Side-chain substitutions in a nanobody against NATD1

The target is protein NATD1 from Chrysomeloidea, the group of leaf beetles and their relatives, and the sequence used may be a single domain of it.

Target sequence: MARFYTIRSNIINSAIIDCASKRIFKVRLDGSENYATVGYEQIDDNTYNLVHTNIPEELQGRGLGTILAQRIFEHLVNNNKKFKLTCEFLQNVYAKKFSDKYSAYVI

Starting nanobody: QVQLVESGGGLVQSGDSLRLSCTASGRTSDIYIMGWYRQAPGKRRELVADIFDDGRTYYADSVKGRFTISRDNTKDTVYLQMNSLKPEDTAVYYCNALDLLDARDYWGKGTQVTVSS

Predicted complex (target, then binder):
């Protein structure tokens, strides 16, 4: 496993991969098969429902999910998309830290 | 933008204590995590300790029980109390702050800690 600093840096800096066939956004953590993911449903061309978030268990509790949430929200905003937050984790993070910034984009 | 200034490094003997300080200035209201990293010559930079905006802390295994991260009442200054120092703790110690709204790390210039046997 890569050191935690490398993993956090990758979440902050790596490209978000939209794997539309699996309906997930993913960000590389380390190595070729280690990703953090956000699952989605596309409601229409301009609207997503974010339905679950996955961080590997050994990396949880260290703020990575909150950082991933910001990256995904900013990605959707930069592409002028609106989003619904069915994922309880994302709903809680949005309410606590991001409602002022992204309220125009959340349905 | 956030600026970080460390202080408190120095040369000490094995078994001694040191306290590092780091003060953040600029746009500090959205800092999510502040913490300390260290880098010894020829090694990767490694986490030492984090403190979150809600007060939760995290420590690397190598420093648990010896080091304590804390924060002042203004939340702009964090401290690293380093007890029972060992030669293996010799490194440049860097303050880090993660701003959540732009998802950006900020780094201090670092302070040298040298522990002689």
């Amino acid at each position: 496993m890569a050191r935690f600093y490398t993993i956090r840096s990758n979440i902050i800096n790596s490209a978000i991969i939209d794997c539309a066939s699996k309906r997930i956004f993913k960000v590389r953590l380390d190595g070729s098969e280690n990703y953090a993911t956000v699952g989605y449903e596309q409601i229409d061309d301009n609207t997503y429902n974010l339905v679950h978030t996955n961080i590997p268990e050994e990396l949880q509790g260290r703020g990575l999910g909150t950082i991933l949430a910001q990256r995904i929200f900013e990605h959707l905003v930069n592409n002028n998309k609106k989003f619904k937050l069915t994922c309880e984790f994302l709903q809680n993070v949005y309410a606590k830290k991001f409602s002022d910034k992204y309220s125009a984009y959340v349905i | 933008q956030v600026q970080l200034v460390e202080s408190g490094g120095g040369l000490v003997q094995s078994g001694d204590s040191l306290r590092l300080s780091c003060t953040a200035s600029g746009r500090t209201s959205d800092i999510y995590i502040m913490g300390w990293y260290r880098q010894a010559p020829g090694k990767r930079r490694e986490l030492v300790a984090d403190i979150f905006d809600d007060g939760r802390t995290y420590y690397a295994d190598s420093v648990k029980g010896r080091f304590t991260i804390s924060r002042d009442n203004t939340k702009d200054t964090v401290y690293l109390q380093m007890n029972s120092l060992k030669p293996e703790d010799t490194a440049v110690y860097y303050c880090n702050a993660l701003d959540l709204l732009d998802a950006r790390d900020y780094w201090g210039k670092g302070t040298q800690v040298t522990v002689s046997s």

Numbering is sequential along each chain and follows no antibody scheme. The target site is mostly helical. It takes in an N-terminal stretch bearing Tyr5, Arg8 and Ile12, a loop from Gly61 to Gly63, and helical surfaces around Thr66, Ile67 and Gln70 and around Lys97, Phe98 and Lys101. The nanobody meets this mix of hydrophobic and positively charged groups with its three binding loops (CDR1 to CDR3) and part of its framework.

All structures and binding outcomes here are computed by a model, not measured. Each candidate is made from the current lead, initially the starting nanobody, and compared with it.

1. In CDR3, the substitution is leucine 100 to tryptophan. The leucine rests against the target's Thr66, Lys97 and Phe98. The candidate ranks far worse and is dropped. It has no reliably predicted complex, but the large indole ring plausibly overfills the space that leucine occupies.

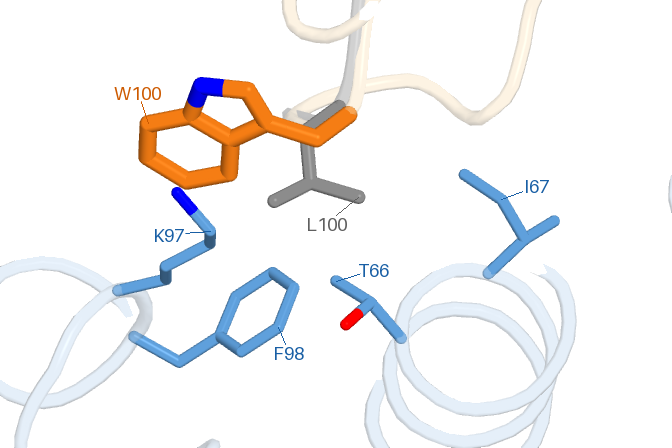
Leucine 100 to tryptophan, with the old side chain gray, the new one orange, and target Thr66, Ile67, Lys97 and Phe98 blue. Here and below, any dashes link polar atoms that lie close in one sampled model; the discussion ignores those that don't recur across predictions.

2. Isoleucine 33 to valine in CDR1 comes with aspartate 50 to asparagine in CDR2. Both original residues graze target Arg8, and the isoleucine also brushes Arg62. Together they are predicted to impair binding greatly, so the current lead stays. The model cannot place this candidate with confidence. Removing a negative charge near Arg8 may matter, though the valine could share the blame.

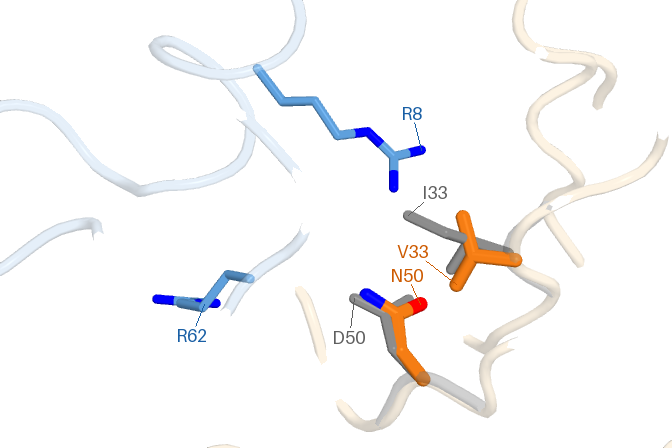
Isoleucine 33 to valine and aspartate 50 to asparagine, overlaid on the earlier pose beside target Arg8 and Arg62.

3. This candidate combines tyrosine 58 to aspartate in CDR2 with alanine 103 to tyrosine in CDR3. Tyr58 lies against target Arg62 and hydrogen-bonds to it, while Ala103 only skims target Ile12, Gln70 and Arg71. The pair ranks far worse and is discarded. No dependable arrangement emerges, and either the lost ring at 58 or the added bulk at 103 could be responsible.

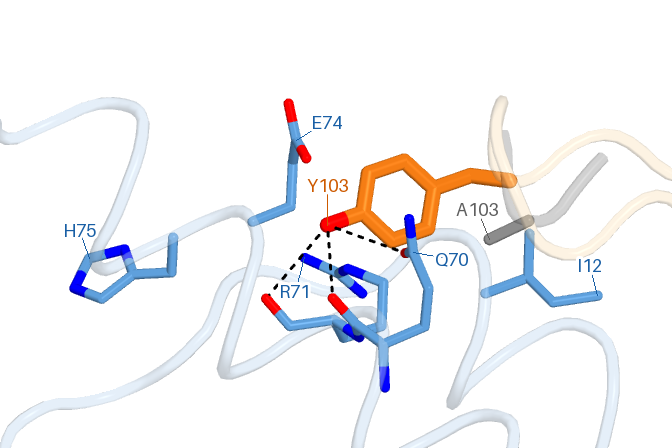
Alanine 103 to tyrosine, with target Ile12, Gln70 and Arg71.

4. Tyrosine 58 to phenylalanine removes the hydroxyl from the ring that contacts and hydrogen-bonds to target Arg62. The ranking is essentially unchanged, and the current lead keeps its tyrosine. Phenylalanine still leans on Arg62 without the hydrogen bond, which suggests that this bond adds little.

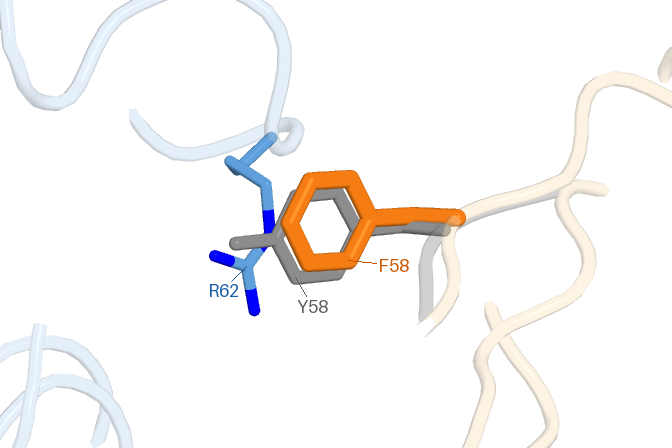
Tyrosine 58 to phenylalanine, beside target Arg62.

5. CDR3 receives leucine 100 to isoleucine and aspartate 102 to glutamate. The leucine contacts target Thr66, Lys97 and Phe98, whereas the aspartate scarcely reaches target Gln70. This pair is predicted to improve binding greatly, and the candidate becomes the current lead. Ile100 fits against target Thr66, Ile67 and Phe98, and Glu102 forms a salt bridge with target Lys101. Glutamate's extra methylene probably supplies the reach, and isoleucine's branching may suit the hydrophobic patch, but their contributions cannot be separated.

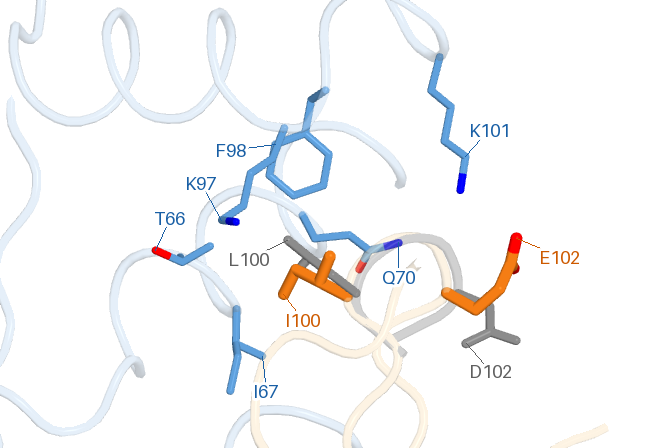
Leucine 100 to isoleucine and aspartate 102 to glutamate, with target Thr66, Ile67, Phe98 and Lys101.

6. Alanine 103 to tryptophan replaces a CDR3 methyl group that now sits against target Gln70. The result ranks far worse and is not kept. Tryptophan contacts target Ile67, Gln70 and Phe98, but the nanobody shifts. Binder Arg45 picks up target Phe4, while binder Tyr32 leaves target Gly63, binder Ile100 leaves target Thr66, and binder Tyr37 loses its hydrogen bond to target Arg8. The ring seems to make room at the expense of contacts elsewhere.

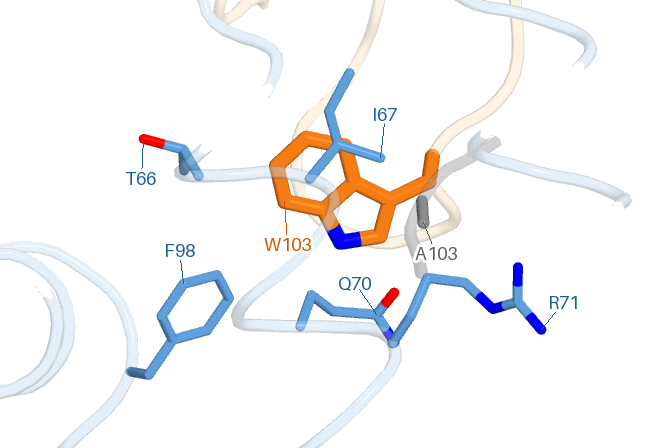
Alanine 103 to tryptophan, among target Ile67, Gln70, Arg71 and Phe98.

7. Leucine 98 to aspartate alters a CDR3 residue nestled among target Arg8, Ile12 and Ile67. The substitution is predicted to impair binding severely, and leucine stays. No confident complex results. Despite the nearby arginine, a carboxylate is probably costly to strip of water beside two isoleucines.

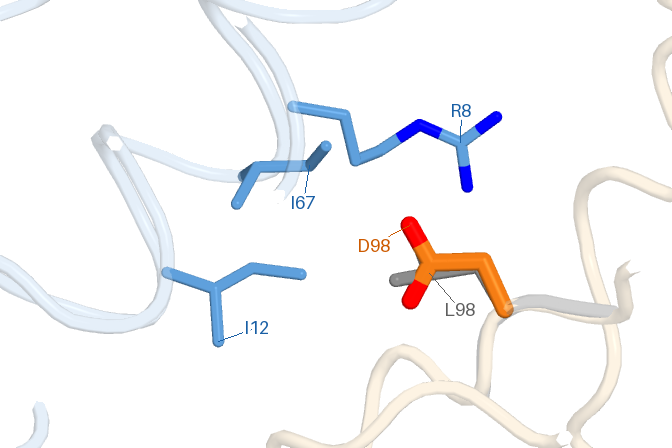
Leucine 98 to aspartate, overlaid on the earlier pose with target Arg8, Ile12 and Ile67.

8. Tyrosine 32 to arginine in CDR1 accompanies isoleucine 100 to phenylalanine in CDR3. The tyrosine covers target Gly63, Thr66 and Lys97 and hydrogen-bonds to Thr66, while the isoleucine touches target Thr66, Ile67 and Phe98. Ranking far worse, the candidate is set aside. Its placement is uncertain, but arginine may be repelled by Lys97, and phenylalanine may crowd position 100 as suspected for tryptophan.

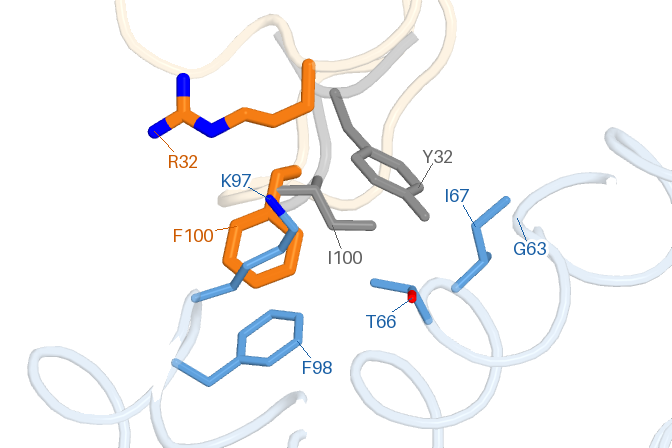
Tyrosine 32 to arginine and isoleucine 100 to phenylalanine, overlaid on the earlier pose with target Thr66, Lys97 and Phe98.

9. Aspartate 50 to tryptophan changes a CDR2 residue that forms a salt bridge with target Arg8 in the current lead. It ranks far worse and is dropped. The model finds no trustworthy fit, perhaps because a large neutral ring both removes the charge pairing and crowds the arginine.

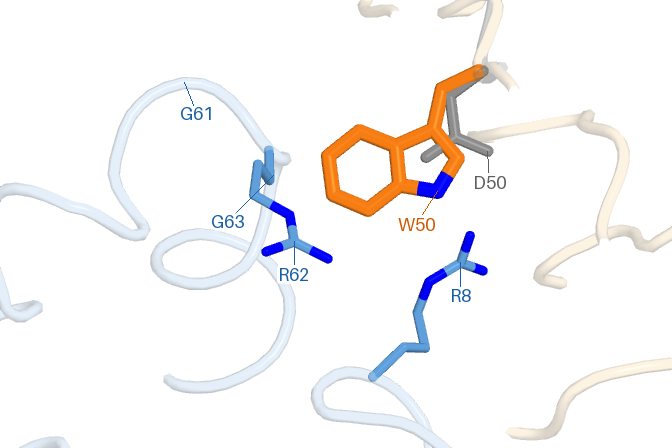
Aspartate 50 to tryptophan, overlaid on the earlier pose near target Arg8 and Arg62.

10. CDR2 takes phenylalanine 52 to lysine and aspartate 53 to isoleucine. The phenylalanine lies over target Arg62 and Gly63, and the aspartate pairs with target Lys97. The combination is predicted to impair binding heavily and is not carried forward. New contacts cannot be assigned reliably. Both substitutions make the loop more positive, which likely suits this basic surface poorly.

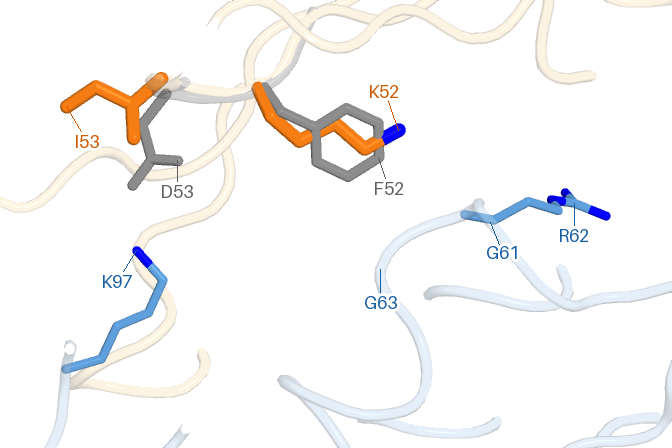
Phenylalanine 52 to lysine and aspartate 53 to isoleucine, overlaid on the earlier pose with target Arg62, Gly63 and Lys97.

11. Leucine 98 to isoleucine moves a methyl branch in the CDR3 side chain touching target Arg8, Ile12 and Ile67. The candidate ranks far better and becomes the current lead. Ile98 keeps Arg8 and Ile67 but gives up Ile12. Meanwhile, binder framework residues Tyr37, Arg44 and Arg45 gain packing against target Arg8, Ala2 and Tyr5, respectively. The new shape may let the framework settle closer to the N-terminal helix while keeping position 98 hydrophobic.

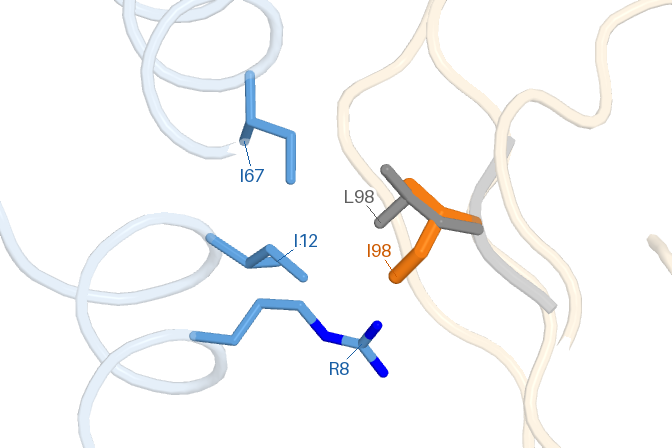
Leucine 98 to isoleucine, with target Arg8, Ile12 and Ile67.

12. Aspartate 53 to serine is paired with glutamate 102 to aspartate. The original residues form salt bridges with target Lys97 and Lys101, respectively. This candidate ranks far worse, leaving the current lead in place. Its binding geometry is unresolved, but serine lacks the charge and aspartate has less reach, so both bridges may suffer.

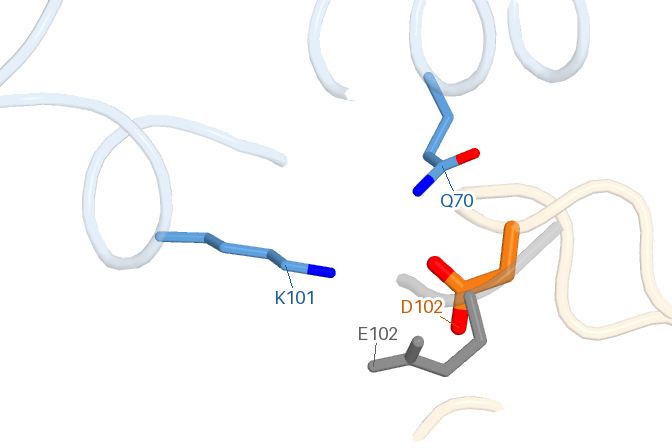
Glutamate 102 to aspartate, overlaid on the earlier pose beside target Gln70 and Lys101.

13. The substitutions are tyrosine 32 to phenylalanine and phenylalanine 52 to valine. Tyr32 contacts target Gly63, Thr66 and Lys97, with a hydrogen bond to Thr66, and Phe52 rests on target Arg62. The pair is predicted to impair binding greatly and is discarded. Phe32 keeps the packing without the hydrogen bond, and Val52 hardly reaches the target loop. Binder Ile98 gains target Ile12, but framework contacts with target Met1, Ala2 and Tyr5 are lost. Either the missing hydroxyl or the smaller side chain at 52 could loosen the fit.

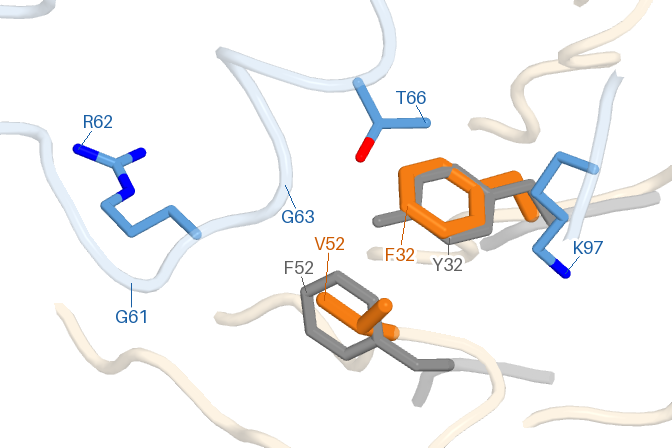
Tyrosine 32 to phenylalanine and phenylalanine 52 to valine, with target Arg62, Gly63, Thr66 and Lys97.

14. Isoleucine 33 to phenylalanine enlarges a CDR1 residue that only brushes target Arg8 and Arg62. It ranks far worse, so isoleucine remains. The ring presses against target Arg8 and Ile67, but binder Ile98 loses Ile67, binder Glu46 loses target Ala2, and binder Arg56 loses its hydrogen bond to the backbone of target Gly61. The added bulk appears to displace more useful contacts.

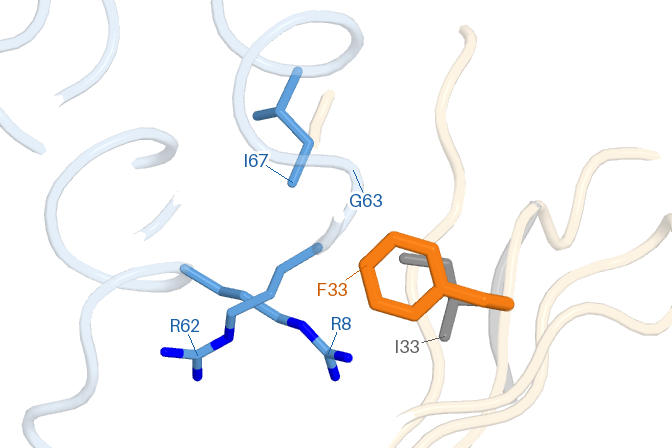
Isoleucine 33 to phenylalanine, with target Arg8, Arg62, Gly63 and Ile67.

15. Aspartate 50 to glutamate comes with glutamate 102 to serine, changing the salt-bridge partners of target Arg8 and Lys101. These substitutions are predicted to impair binding sharply, and neither is kept. There is no convincing model of the complex. Serine cannot pair by charge, and glutamate may be too long at 50, but neither effect is isolated.

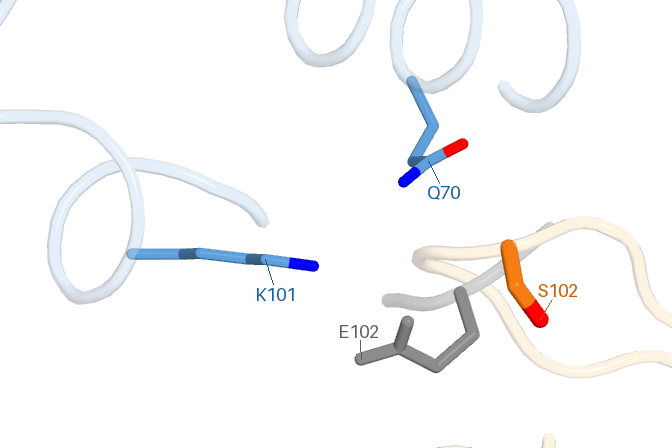
Glutamate 102 to serine, overlaid on the earlier pose beside target Gln70 and Lys101.

16. Tyrosine 32 to tryptophan joins aspartate 53 to glutamate. The tyrosine lies across target Gly63, Thr66 and Lys97 and hydrogen-bonds to Thr66, while the aspartate bridges to Lys97. The candidate ranks far worse and is dropped. Glu53 preserves the salt bridge, and Trp32 adds target Ile67 to its packing but lacks the hydrogen bond. Binder Ile98 loses Ile67, and binder Glu46 loses target Met1. Crowding or the lost hydrogen bond may explain the result.

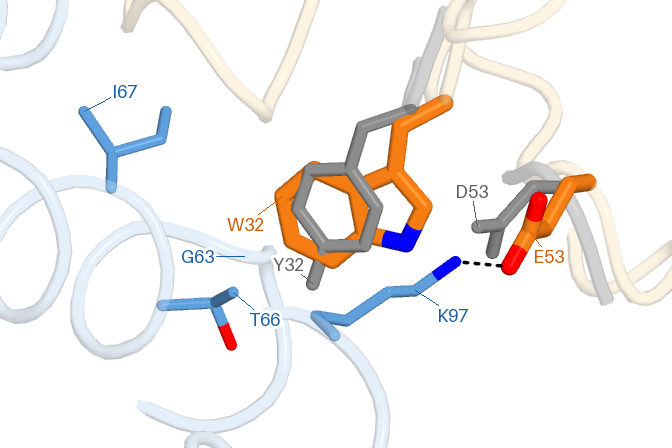
Tyrosine 32 to tryptophan and aspartate 53 to glutamate, with target Gly63, Thr66, Ile67 and Lys97.

The best design overall is candidate 11, which carries leucine 98 to isoleucine, leucine 100 to isoleucine and aspartate 102 to glutamate. It ranks far better than the starting nanobody, and its interface is predicted with confidence.

Final nanobody: QVQLVESGGGLVQSGDSLRLSCTASGRTSDIYIMGWYRQAPGKRRELVADIFDDGRTYYADSVKGRFTISRDNTKDTVYLQMNSLKPEDTAVYYCNAIDILEARDYWGKGTQVTVSS

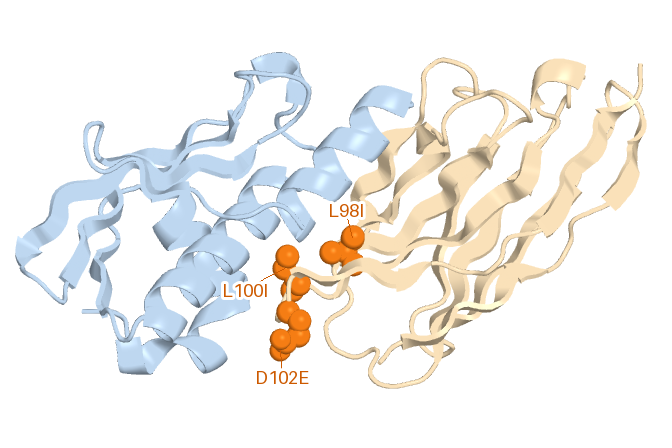
The whole final complex, with the target pale blue, the binder pale orange and the side chains that differ from the start as orange spheres.

Against this target, the predictions favor medium-sized, branched hydrophobic side chains in CDR3: Ile98 against target Arg8 and Ile67, and Ile100 against target Thr66, Ile67, Lys97 and Phe98. Around them they favor acids of suitable reach, with binder Asp50, Asp53 and Glu102 meeting target Arg8, Lys97 and Lys101, respectively. Only the gain at 98 is isolated, since the substitutions at 100 and 102 arrive together.

The favored design also keeps binder Tyr32 hydrogen-bonded to target Thr66, and aromatic rings at 52 and 58 against target Arg62, although the hydroxyl at 58 appears dispensable. Its framework, including Tyr37 and Trp107, stays against the target's N-terminal helix. The predictions argue against large rings at binder positions 33, 50, 100 and 103, a negative charge at 98, and combinations that remove the interface acids. Here, a bigger side chain that gains contacts of its own tends to cost others elsewhere.